# Mutations in a nanobody designed against FliT

The lone tryptophan of FliT, a flagellar protein from Burkholderiaceae, marked the helical surface where the starting nanobody was modelled. All structures and binding effects described here were computed, and none was measured.

Target sequence: MNLKAEYFARYEALAAVSGRMLSAARGADWSALPELQDEFLRLVHGLKEADPGVALDESDLGRKLGLIRRILADDAAIRDLASPEVARLSALFEARRSTKVLTDLYRARG

Starting nanobody: DVQLQASGGGSVQAGGSLRLSCVASQNILDFFTLGWYRQVPGSQRERVALIHEDRTYYAGSVEGRFTISRDNAKNSIYLQMNNLKPEDSAVYYCRATTWEPYWGQGTQVTVSS

Residues are numbered sequentially along each chain, not by an antibody scheme. The binder's CDR1 and CDR2 loops met that tryptophan, FliT Trp30, while CDR3 crossed FliT Gln37. Each variant was made from the best design so far, called the parent.

## L50W, T98L and W99L

In CDR2, Leu50 touched FliT Ser31 and Pro34. In CDR3, Thr98 and Trp99 made backbone hydrogen bonds to FliT Gln37, and Trp99 also bonded to Asp75 amid Met21, Phe40, Ile78 and Leu102. Predicted affinity fell with the three mutations. No reliable complex emerged, and their effects could not be separated.

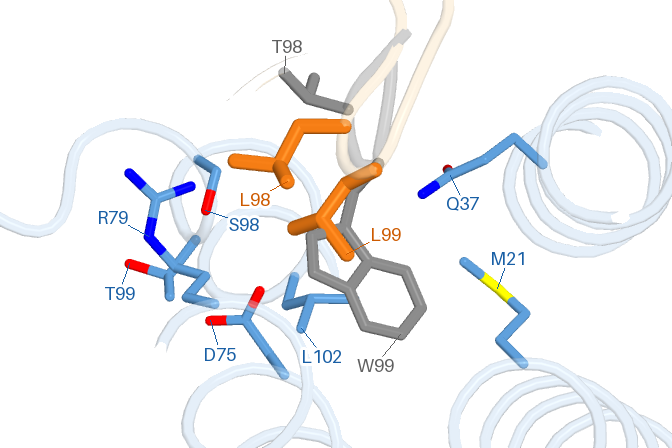
W99L and T98L overlaid on the parent's pose near FliT Met21, Gln37 and Asp75, with old side chains gray, new ones orange and target residues blue. These views use one predicted model apiece and draw its polar contacts as dashes; the discussion ignores those that don't recur across predictions.

## E53R, R95Y and W99Y

Glu53 in CDR2 grazed FliT Ala82 to Pro84, Arg95 in CDR3 formed a salt bridge with FliT Asp38, and Trp99 bonded to FliT Asp75. The variant ranked worse. Its placement was uncertain, although losing the salt bridge may have contributed.

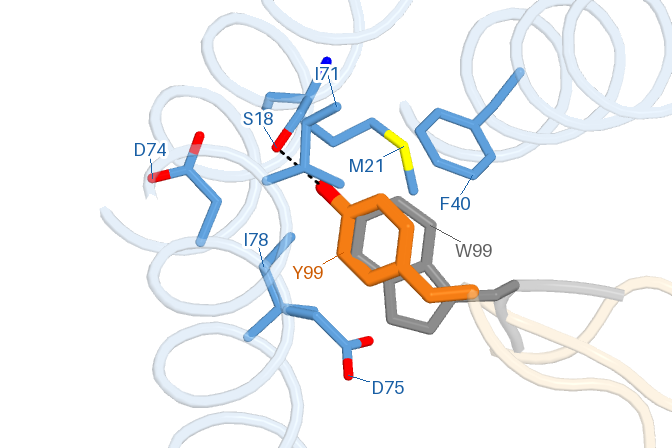
W99Y near FliT Met21, Phe40 and Asp75.

## E53D

This mutation shortened Glu53, which brushed FliT Ala82, Ser83 and Pro84. Predicted affinity was essentially unchanged, and the parent was retained. The new contacts were unresolved, but a small effect seemed consistent with keeping the charge at a peripheral position.

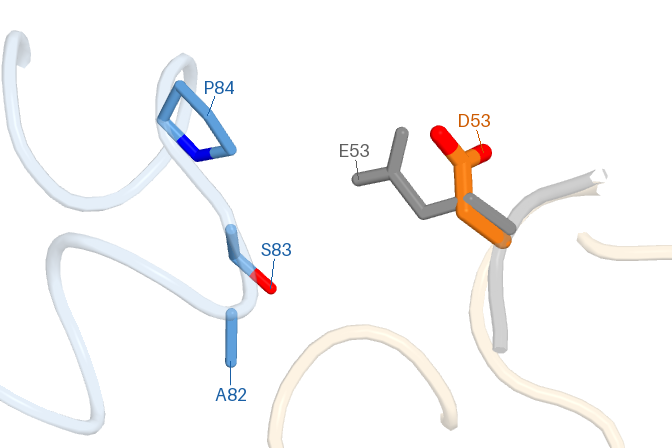
E53D beside FliT Ala82, Ser83 and Pro84.

## F32W, T33V and E53D

In CDR1, Phe32 lay against FliT Leu33, Gln37, Ile78 and Arg79, and Thr33 against FliT Trp30; Glu53 sat at the rim. Together, the mutations were predicted to strengthen binding, and all three were carried forward.

Trp32 touched FliT Met21, Trp30, Leu33, Ile78 and Ala82, and Val33 met FliT Trp30 and Leu33. Asp53 made no lasting contact, and Thr98 lost its bond to FliT Gln37. Broader nonpolar packing plausibly helped, although this variant isolated no single mutation.

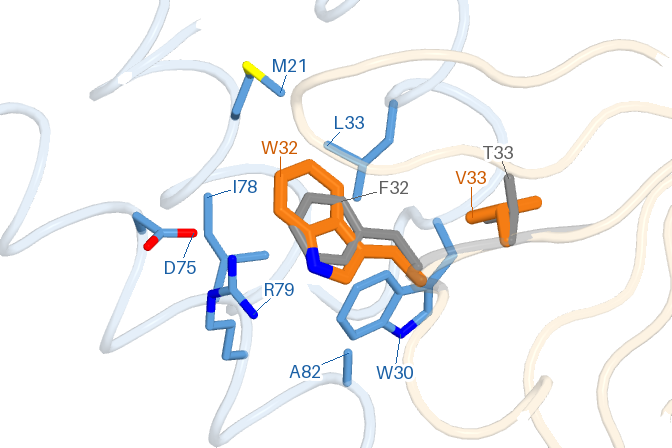
F32W and T33V among FliT Met21, Trp30, Leu33 and Ile78.

## P101E

Pro101 in CDR3 rested on FliT Gln37 and Leu41. With glutamate there, predicted affinity fell sharply. The binder could not be placed reliably; a charge beside leucine or the loss of proline's rigidity may have been responsible.

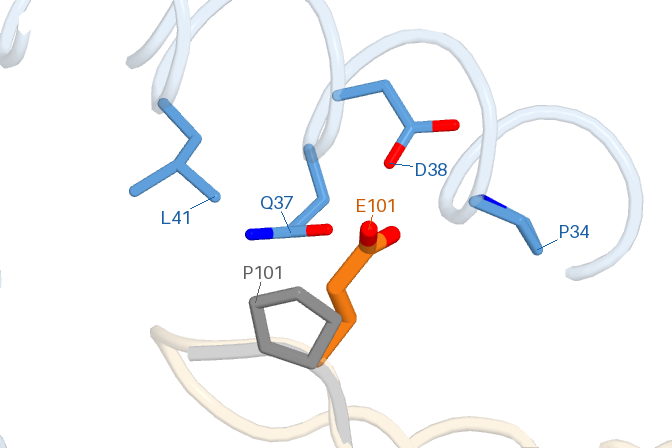
P101E overlaid on the parent's pose near FliT Gln37, Asp38 and Leu41.

## W32F, T97S and W99G

The binder's Trp32 and Trp99 both touched FliT Met21 and Ile78, while Thr97 in CDR3 met FliT Pro34 and Gln37. Shrinking all three was computed to be highly unfavorable. No dependable structure resulted, but the combined loss of nonpolar surface offered a likely explanation.

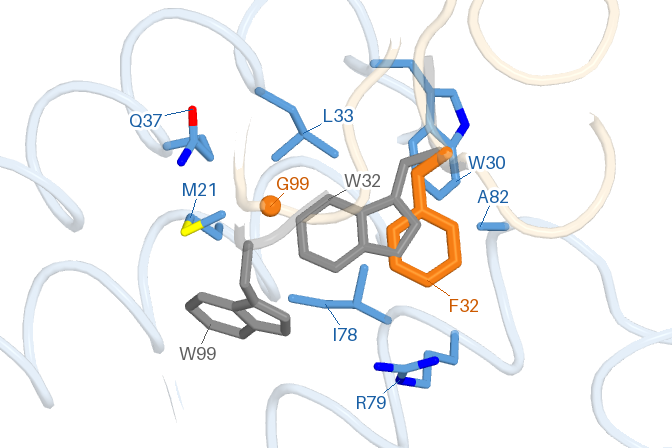
W99G and W32F overlaid on the parent's pose near FliT Met21, Leu33 and Ile78.

## L50R

Arginine replaced Leu50, which in this parent touched FliT Ser31. The variant ranked far worse. Its contacts were uncertain, though a long, charged side chain may have been hard to accommodate.

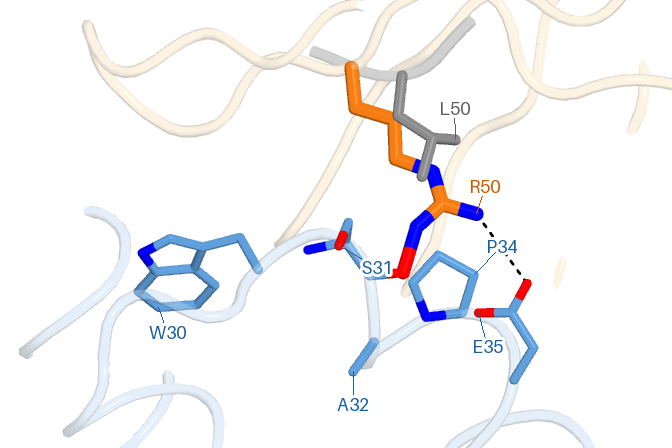
L50R near FliT Ser31, Pro34 and Glu35.

## W99L

Trp99 contacted FliT Ser18, Met21, Phe40, Ile78 and Leu102 and hydrogen-bonded to Gln37 and Asp75. Leucine was predicted to improve binding, and this variant became the parent.

Leu99 kept the backbone bond to FliT Gln37 and touched Phe40 and Asp75. These reduced contacts did not explain the gain, although a smaller residue may have fitted better alongside the binder's Trp32. The same mutation had been part of a worse-ranked triple variant, a reminder that a combination says little about each member.

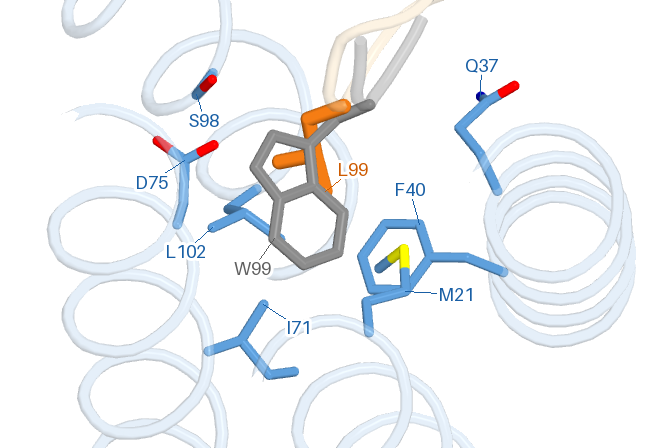
W99L near FliT Gln37, Phe40 and Asp75.

## R95T

Arg95 paired with FliT Asp38 and hydrogen-bonded to Gln37 and the Pro34 backbone. Threonine was predicted to weaken binding greatly. No trustworthy arrangement was found, and a short, neutral side chain probably could not replace that polar network.

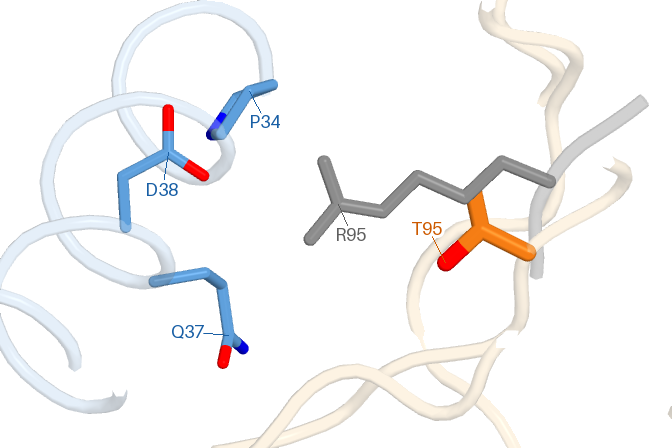
R95T beside FliT Pro34, Gln37 and Asp38.

## L50F

Leu50, lying against FliT Ser31 and Pro34, became phenylalanine. Predicted affinity fell steeply. The geometry remained unresolved, but the similar result with arginine suggested limited room, whatever the polarity.

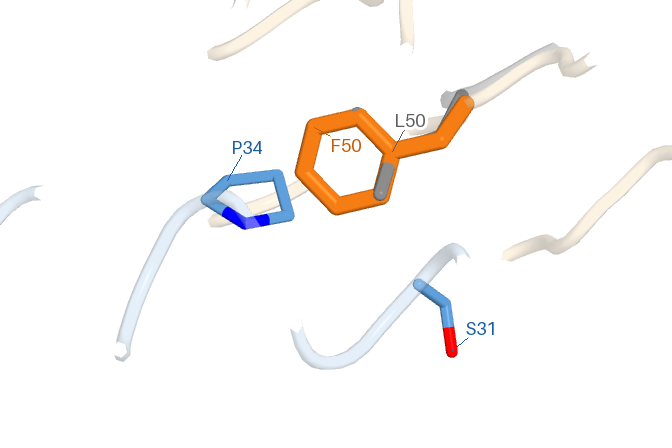
L50F beside FliT Ser31 and Pro34.

## T97V

Thr97 touched FliT Pro34 and Gln37, and valine exchanged its hydroxyl for a methyl group. Predicted affinity rose substantially, and the mutation was carried forward.

Val97 kept both contacts and added FliT Leu33, suggesting that this spot suited a nonpolar group of the same shape. Nearby, Trp32 reached FliT Asp75, backbone bonding to FliT Gln37 shifted from Leu99 to Thr98 and Glu100, and Pro101 lost contact with that glutamine.

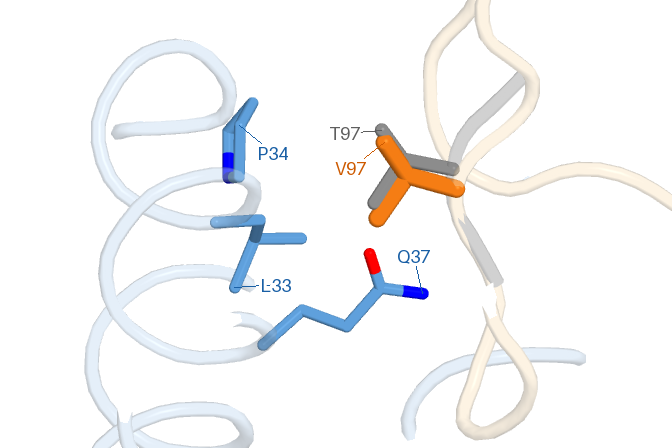
T97V against FliT Leu33, Pro34 and Gln37.

## W32M

Trp32 now lay among FliT Met21, Leu33, Asp75, Ile78 and Ala82. Methionine was computed to be strongly unfavorable. It gave no reliable complex, perhaps because a flexible chain could not stand in for the broad, rigid indole.

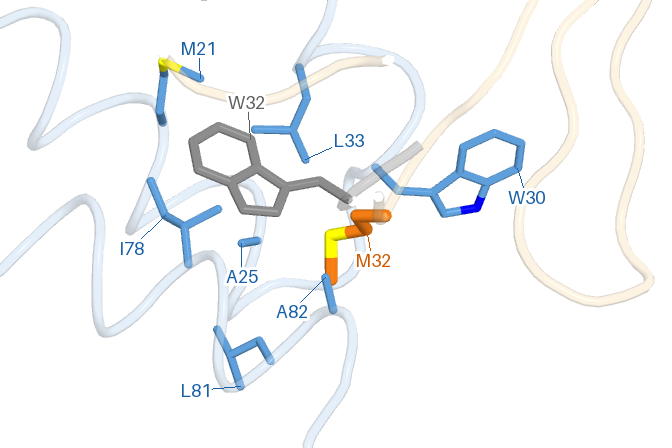
W32M among FliT Met21, Leu33, Ile78 and Ala82.

## W32F

This mutation restored the original phenylalanine where Trp32 spanned the same FliT patch, from Met21 to Ala82. The reversion ranked far worse.

Phe32 retained FliT Met21, Leu33 and Ile78 and gained Arg79, but lost Asp75 and Ala82. The binder's Asp30 gained a backbone bond to FliT Arg79, while its Arg55 lost a bond to FliT Ala28. This isolated comparison suggested that the larger ring filled the site better.

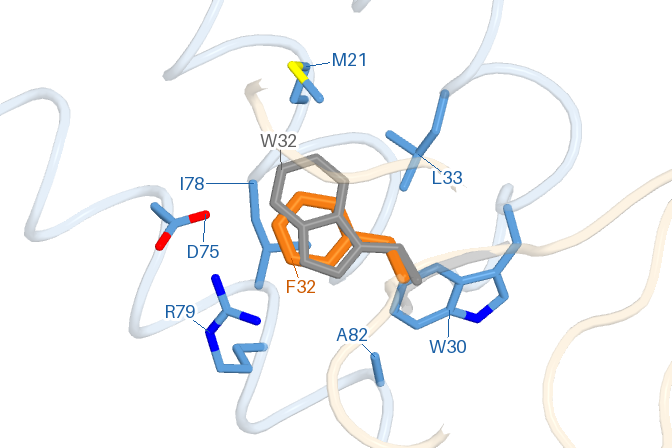
W32F near FliT Met21, Asp75, Ile78, Arg79 and Ala82.

## W32R

Arginine replaced Trp32, whose FliT neighbors were nonpolar apart from Asp75. The mutation was predicted to impair binding severely. Its contacts could not be established, but burying a charge there was probably costly.

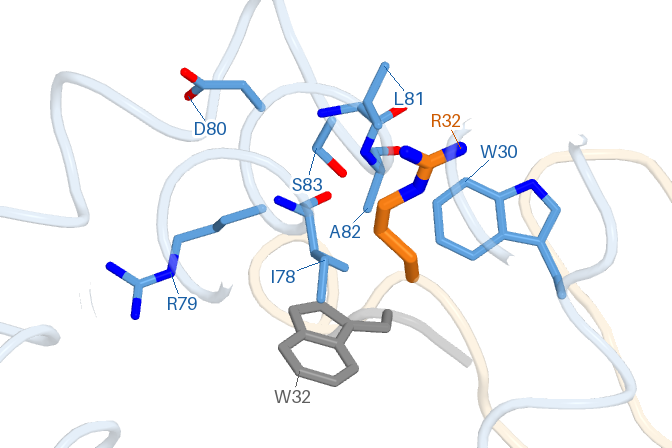
W32R overlaid on the parent's pose near FliT Trp30, Ile78 and Ala82.

## L99K

Leu99 touched FliT Phe40, Asp75 and Leu102. With lysine, predicted affinity fell markedly. The binder adopted a different pose, in which Lys99 met FliT Thr103 instead of pairing with Asp75. The largely hydrophobic pocket apparently disfavored the charge.

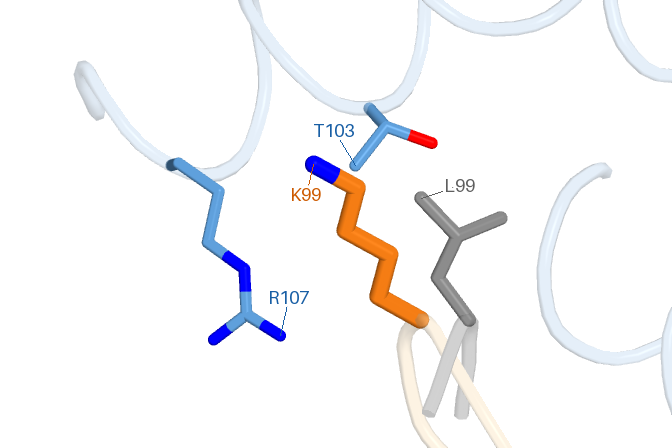
L99K near FliT Thr103 and Arg107, with the parent overlaid on the new pose.

## H52Y

His52 in CDR2 hydrogen-bonded to FliT Trp30 and rested against it and Ala82. The tyrosine variant ranked much worse. Tyr52 touched FliT Trp30 and Ser31 without that bond, and Arg55 lost its bond to the FliT Ala28 backbone. The longer ring probably disturbed a precise polar fit.

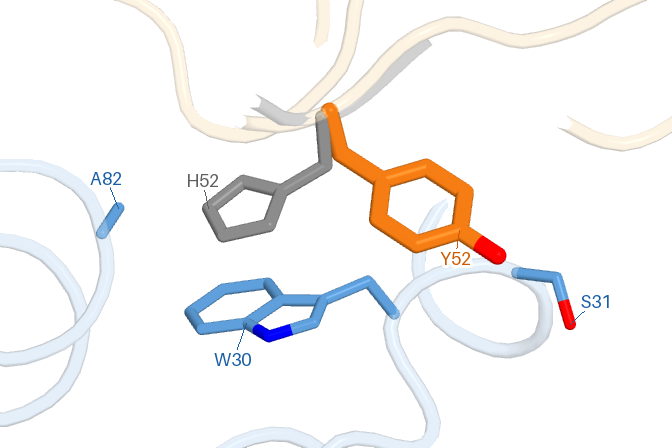
H52Y beside FliT Trp30, Ser31 and Ala82.

## L99Y

Tyrosine replaced Leu99 amid FliT Phe40, Asp75 and Leu102. This was predicted to weaken binding. Tyr99 added contacts with FliT Met21 and Ile71 and a hydrogen bond to Ser18, and the binder's Asp30 paired with FliT Arg97. However, Trp32 lost contact with FliT Asp75, hinting that the two aromatic residues competed for space.

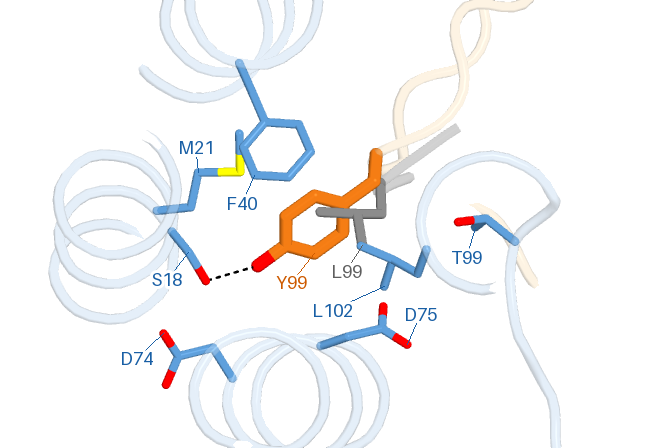
L99Y among FliT Ser18, Met21, Phe40 and Asp75.

## L29M

Leu29 in CDR1 touched FliT Val86 and made a backbone hydrogen bond to Ser83. Methionine ranked about the same and was not adopted. The bond persisted without the Val86 contact, suggesting that this side chain mattered little.

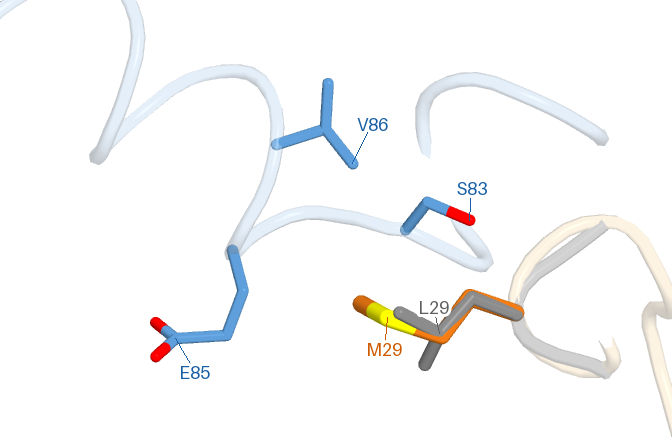
L29M near FliT Ser83, Glu85 and Val86.

## L50T

Threonine replaced Leu50 against FliT Ser31 and Pro34. Predicted affinity held steady, and the parent was kept. Thr50 only grazed those residues, while Glu100 gained a bond to the FliT Lys100 backbone. Position 50 seemed to tolerate a smaller residue more readily than a larger one.

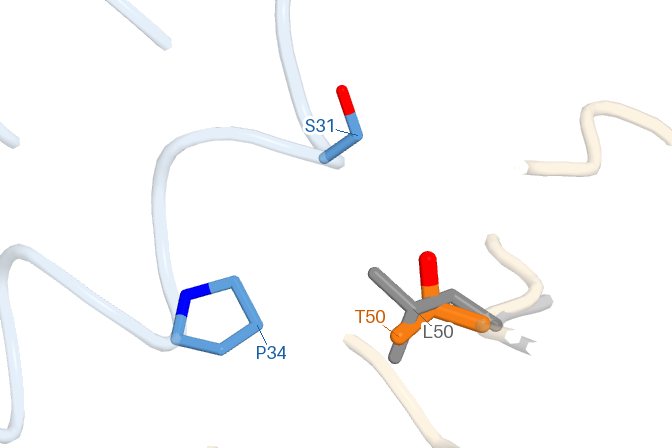
L50T beside FliT Ser31 and Pro34.

## The design with F32W, T33V, E53D, T97V and W99L

The best design overall carried these five mutations and ranked far better than the starting nanobody.

Final sequence: DVQLQASGGGSVQAGGSLRLSCVASQNILDFWVLGWYRQVPGSQRERVALIHDDRTYYAGSVEGRFTISRDNAKNSIYLQMNNLKPEDSAVYYCRAVTLEPYWGQGTQVTVSS

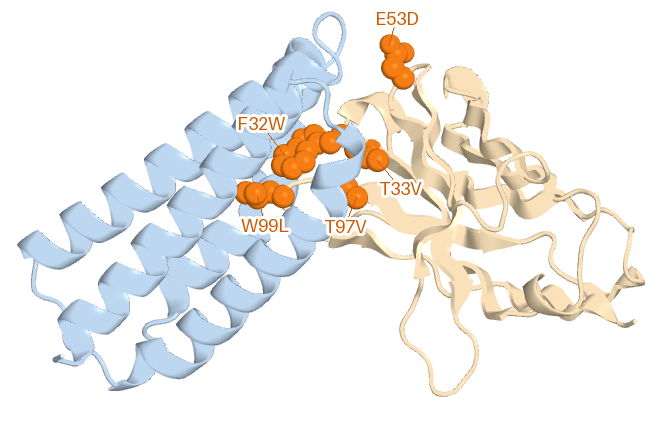
The final complex, with FliT pale blue, the binder pale orange and the mutated side chains as orange spheres.

## What the predictions favored

The predictions favored a nonpolar core built from binder positions 32, 97 and 99. Tryptophan suited position 32, against FliT Met21, Leu33 and Ile78; valine suited 97, over FliT Leu33 and Pro34; and leucine suited 99, beside FliT Phe40 and Leu102. The binder's Val33 adjoined this core but was never tested alone.

Around the core, the models preferred His52 bonded to FliT Trp30, Arg95 paired with FliT Asp38, and Pro101 against FliT Leu41, with the CDR3 backbone bonded to FliT Gln37. Position 50 accepted leucine or threonine, and positions 29 and 53 tolerated conservative changes.

The predictions argued against bulk at 50, tyrosine at 52, a smaller residue at 32 or 95, an aromatic residue at 99 alongside Trp32, and the charges tried at 32, 50, 99 and 101. Matching size and polarity to each spot appeared to matter more than adding contacts.